# Minibinder variants against ribosomal protein S24e

The target was 30S ribosomal protein S24e from Caldiarchaeum subterraneum.

Target sequence: MSIASAKMIENKLIGRREVKALVSFQKTLTRDEIRQLLAEHYKTNPSNVIIKKAVFVAGARTINVHAHIYASAEDVKKYEPEHILIRNKIIERVKK

Starting binder: SNEYYEEAIEELQDMKEDELDKLKDMLKNGMSKKIVRRRSEKFIKILEKRAKKLGLPKSDAEQLIEYMKELMERDGLL

All structures here were modeled, not measured, so every effect on binding is a prediction.

## Q63E

Q63E was predicted to be harmless, and the starting design remained the current lead. Like the glutamine before it, Glu63 on the binder's third helix lay against target Phe56 and Ala58 and hydrogen-bonded to the Gly59 backbone. Similar shape apparently mattered more than charge.

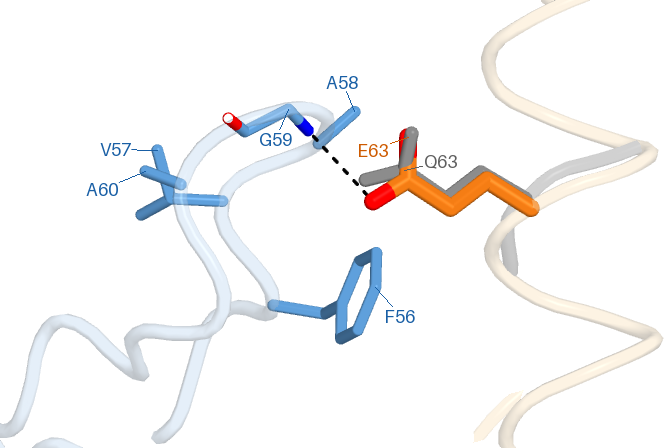
Q63E near target Phe56, Ala58 and Gly59, with the old side chain gray, the new one orange and target residues blue. Here and below, any dashes link polar atoms that lie close in one sampled model; the text follows the consensus of the predictions, so the two can differ.

## D14W+Q63W

This pair was inferior by the score. Asp14, on the binder's first helix, had formed salt bridges with target Arg31 and Arg87, while Gln63 had bonded to the Gly59 backbone. With both tryptophans the complex could not be modeled reliably. Lost polar contacts or added bulk at either site could have been responsible.

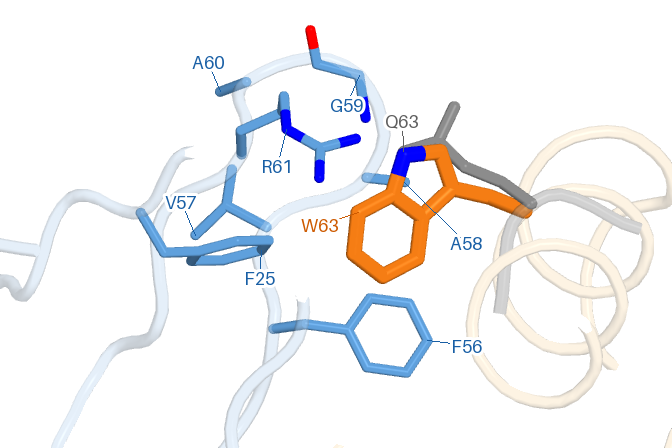
Q63W with target Phe56, Ala58 and Gly59.

## Q13M+R74M

Q13M+R74M was predicted to be very harmful. Binder Gln13 had hydrogen-bonded to the backbone of target Ala54, and binder Arg74 had paired with target Glu33. Methionine is a poor substitute in either polar role, and no dependable binding position emerged.

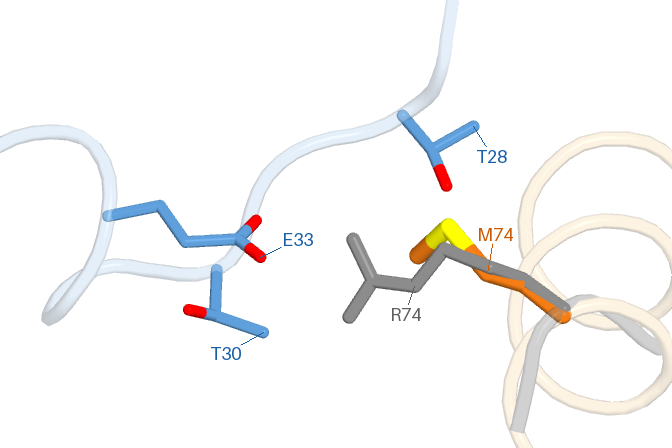
R74M laid onto the earlier design's pose, near target Thr28, Thr30 and Glu33.

## E6Q+D75E

By the score, E6Q+D75E was superior, and it became the current lead. Binder Gln6 gave up the glutamate's contacts with target Lys53 and Val55. On the third helix, the longer Glu75 reached target Thr30, whereas aspartate had made no lasting contact.

The binder also shifted. Its Glu10 left target Arg31 and Ala54 to pair with Lys53, and its Asp14 lost Arg31. Binder Gln13 settled against target Val55, and binder Lys16 bonded to the Ala54 backbone. The benefit may have come from this rearrangement and could not be assigned to one change.

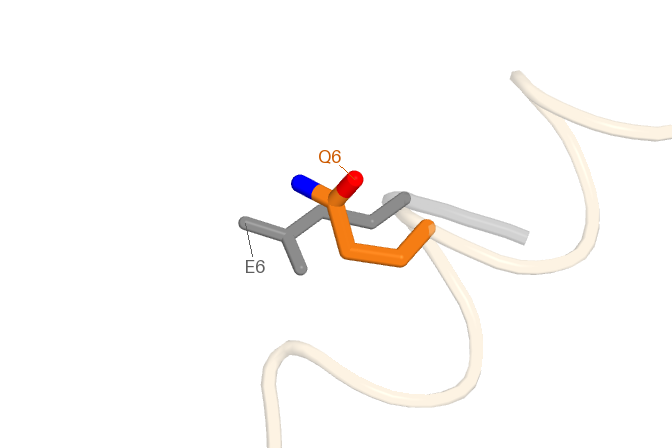
E6Q with the old binder laid onto the new pose and no target residue close enough to draw.

## E70M+E75L

These changes were predicted to be harmless but brought no gain, so neither was kept. Binder Glu70 had hydrogen-bonded to target Thr28 and paired with Arg61, whereas Met70 simply rested against Lys27 and Thr28. Leu75 only grazed target Thr30. A new bond from binder Tyr67 to the target's Leu29 backbone may have offset some losses.

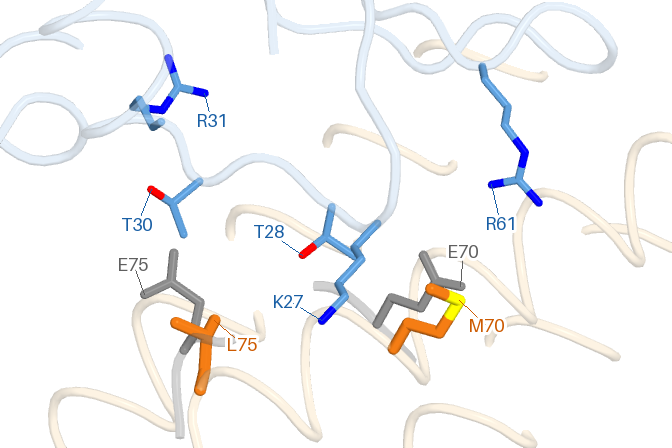
E70M+E75L with target Lys27, Thr28, Thr30 and Arg61.

## Q13M+R74F

The variant carrying Q13M+R74F was far inferior by the score and had no reliable placement on the target. In the current lead, Gln13 touched target Val55, while Arg74 bonded to the Thr28 backbone and paired with Glu33, despite lying near the like-charged Lys27. Phenylalanine could make neither polar interaction. However, both variants with a hydrophobic residue at 74 also carried Q13M, which could itself explain the results.

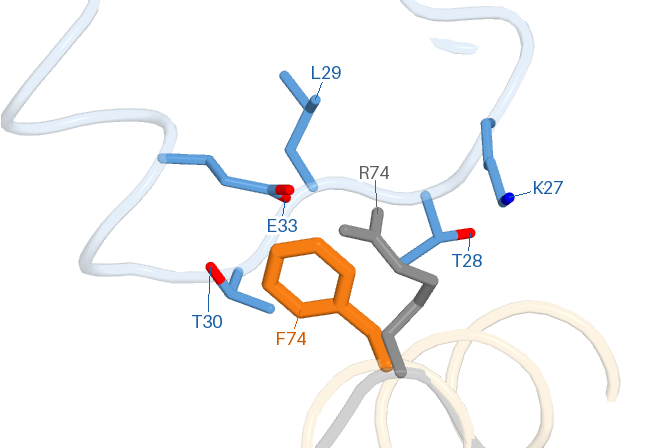
R74F laid onto the earlier design's pose, near target Lys27, Thr28 and Glu33.

## L71K

L71K alone was predicted to be very harmful. Leu71 on the binder's third helix had packed against target Thr28, and with lysine the docking became uncertain. A charge was probably hard to accommodate at this close, nonpolar contact.

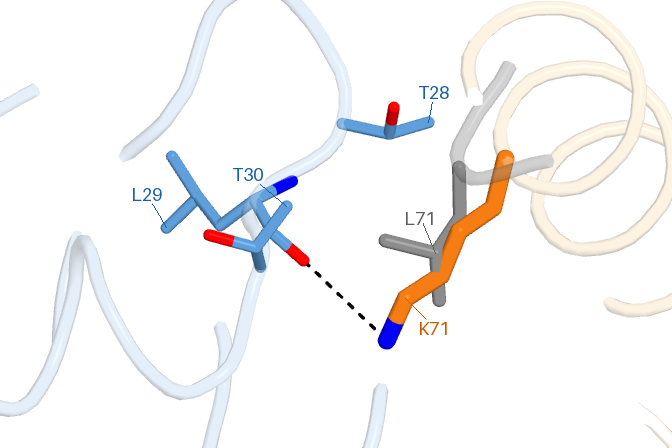
L71K beside target Thr28, Leu29 and Thr30.

## E17D+Q63E

Together, E17D and Q63E were far superior by the score and gave the new current lead. Binder Glu17 had paired with target Arg31 and merely touched Arg87, but the shorter Asp17 formed salt bridges with both. Glu63 kept the glutamine's contacts, and binder Glu70 lost its pairing with target Arg61. Since Q63E had been neutral earlier, a better-placed carboxylate at 17 was the likelier cause, though E17D was never tried alone.

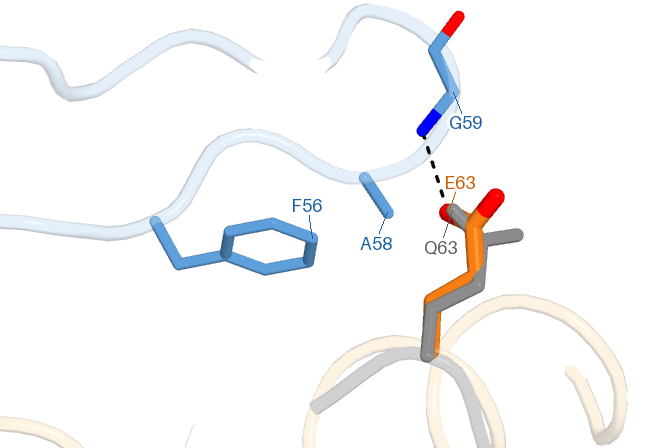
Q63E with target Phe56, Ala58 and Gly59.

## L64R

L64R was predicted to be helpful and was carried into the current lead. Binder Leu64 had only packed against target Phe56. Arginine retained that contact and added a hydrogen bond to the Phe56 backbone, suggesting that this strand residue suited a long side chain with a donor at its tip.

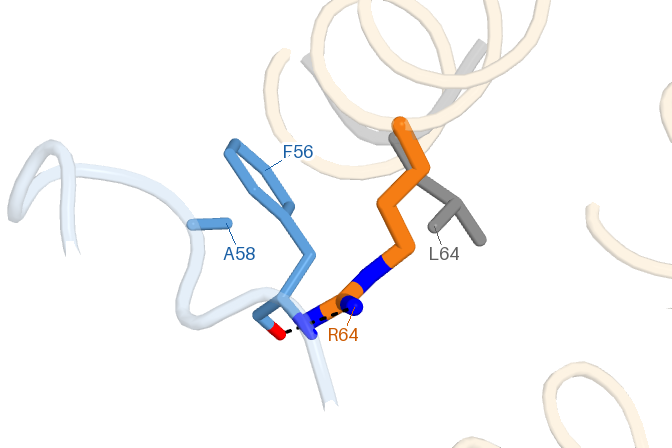
L64R next to target Phe56 and Ala58.

## D21L

The score rated D21L far inferior. Asp21 on the binder's first helix had formed a salt bridge with target Arg87, while leucine only packed against Ile86 and Arg87. Binder Asp17 also lost Arg87, although Asp14 picked it up. Nonpolar contact seemed a poor replacement for the acidic group around this arginine.

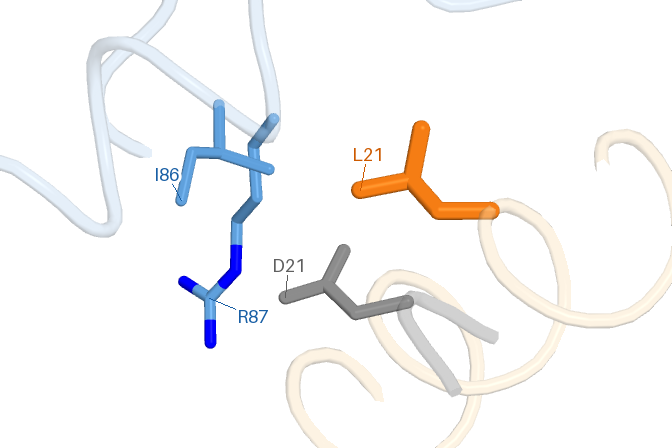
D21L beside target Ile86 and Arg87.

## D14N+R74K

D14N+R74K was level with the current lead by the score and was not adopted. Binder position 14 had no persistent target contact with either residue. Lys74 reproduced the arginine's bond to the target's Thr28 backbone, its packing on Thr30 and its salt bridge with Glu33, so either long cation appeared to fit.

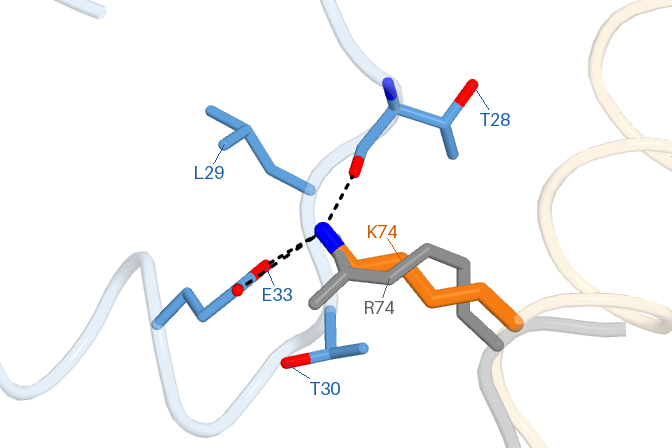
R74K with target Thr28, Thr30 and Glu33.

## Y5S+K16F

These first-helix changes were predicted to be harmful. Neither Tyr5 nor Ser5 held a target contact, and Phe16 lost the lysine's faint touch on target Ala54. The cost may have been indirect: binder Asp17 lost target Arg87, and binder Lys24 came near the like-charged Arg31 and Lys89.

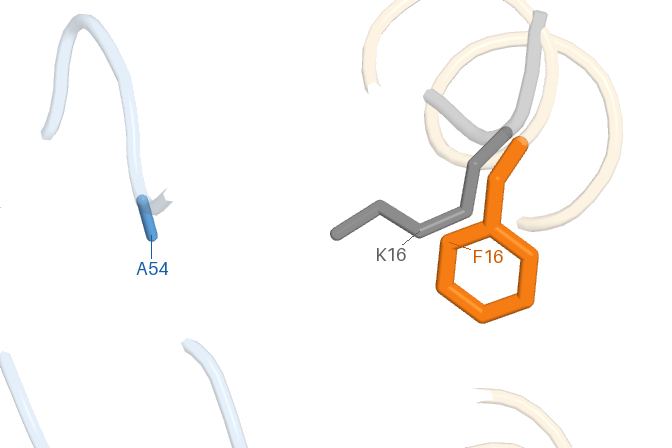
K16F near target Ala54.

## A8V+R74K

The score was essentially unchanged by A8V+R74K, and the current lead stayed. Binder position 8 did not engage the target as alanine or valine. Lys74 again preserved the contacts with target Thr28, Thr30 and Glu33.

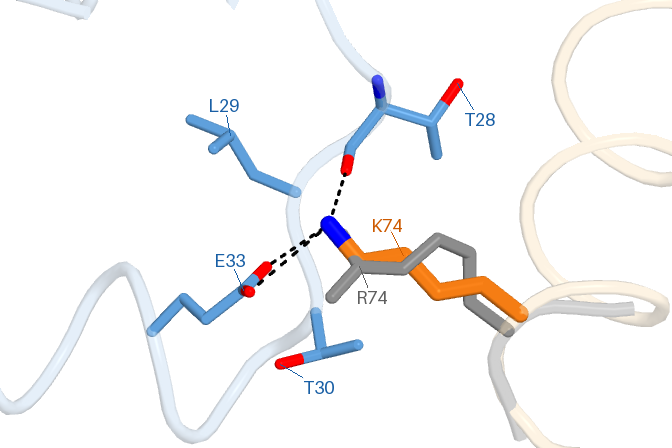
R74K near target Thr28, Thr30 and Glu33.

## E10P

Proline at binder position 10, E10P, was predicted to be very harmful. It removed the salt bridge with target Lys53 and made no stable contact of its own. Proline also lacks the backbone hydrogen a helix needs, so strain in the first helix may have contributed.

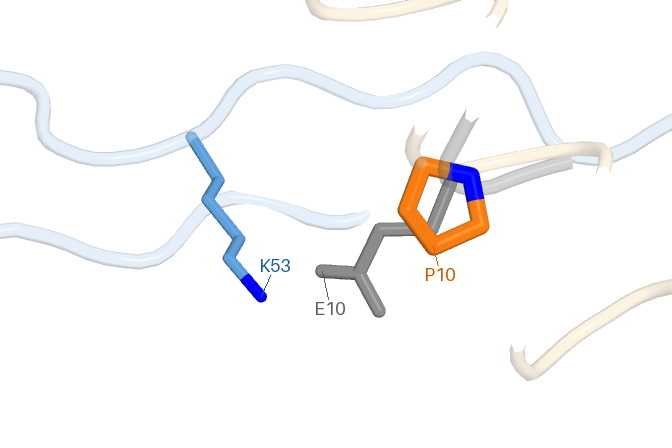
E10P near target Lys53.

## N29A

N29A was predicted to be harmless and was not kept. Binder Asn29 had only brushed target Lys95, so alanine probably had little to lose.

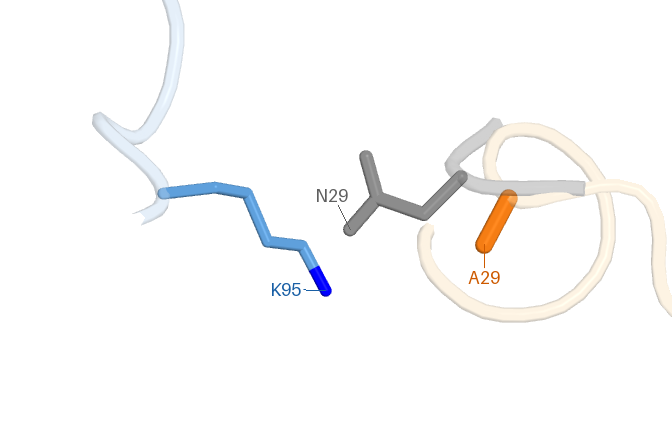
N29A near target Lys95.

## A8V

On its own, A8V was neutral by the score, leaving the current lead in place. Neither side chain engaged the target. Binder Tyr67 gained a bond to the target's Leu29 backbone, while binder Glu70, Leu71 and Arg74 lost contacts with Thr28 or Thr30, with no evident net effect.

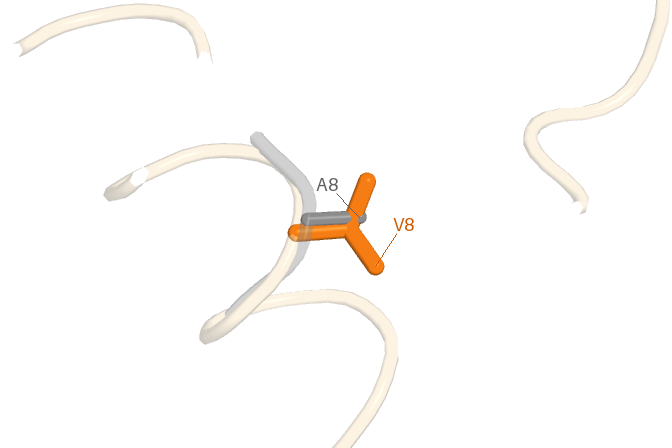
A8V, with no target residue close enough to draw.

## R50K+R64F

R50K+R64F proved inferior by the score. Position 50, on the binder's second helix, had no steady target contact before or after. Phe64 still packed against target Phe56 but could not bond to its backbone. That loss was the likely cause, consistent with the leucine comparison, although R50K was not separately tested.

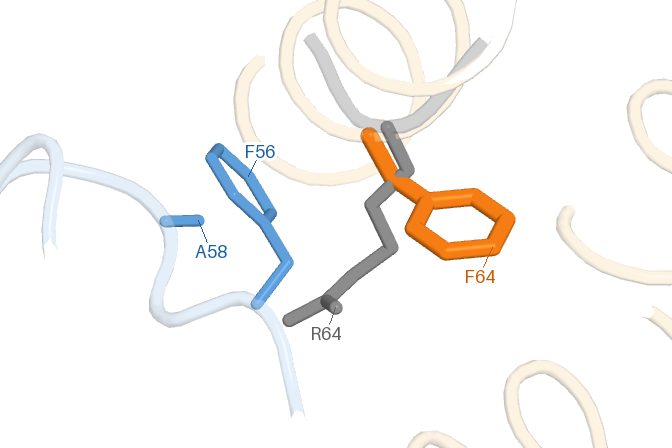
R64F next to target Phe56 and Ala58.

## Final design

The best design combined E6Q+E17D+Q63E+L64R+D75E. It was far superior to the start by the score, and its interface was modeled with confidence.

Final binder: SNEYYQEAIEELQDMKDDELDKLKDMLKNGMSKKIVRRRSEKFIKILEKRAKKLGLPKSDAEERIEYMKELMEREGLL

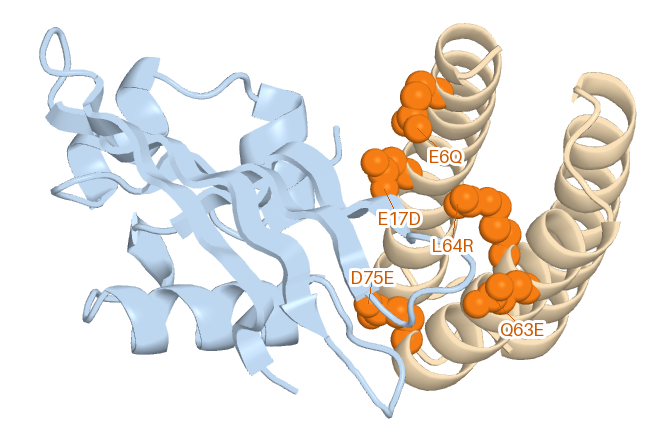
The final complex, with the target pale blue, the binder pale orange and side chains that differ from the start as orange spheres.

## What the target favored

On the binder's first helix, the predictions favored acids facing the target's basic residues: Glu10 for Lys53, Asp17 for Arg31 and Arg87, and Asp21 for Arg87. Binder Gln13 bonded to the target's Ala54 backbone and touched Val55. Binder Asp18, Asp25 and Lys28 paired with target Arg87, Arg93 and Glu92, respectively, but were never varied.

On the third helix, the predictions favored packing combined with backbone hydrogen bonds. Glutamine or glutamate at 63 and arginine at 64 suited the region around target Phe56. Binder Tyr67, also never varied, lay against target Phe25, Thr28, Phe56 and Ile63. Leucine was preferred to lysine at 71, beside target Thr28, and either arginine or lysine at 74 could pair with target Glu33. Binder positions 70 and 75 appeared more tolerant.

The predictions argued most directly against proline at 10, leucine at 21 and lysine at 71. Hydrophobic replacements at 13, 14, 16, 63 and 74, and phenylalanine at 64, also fared poorly, but only in paired changes that left their individual effects uncertain.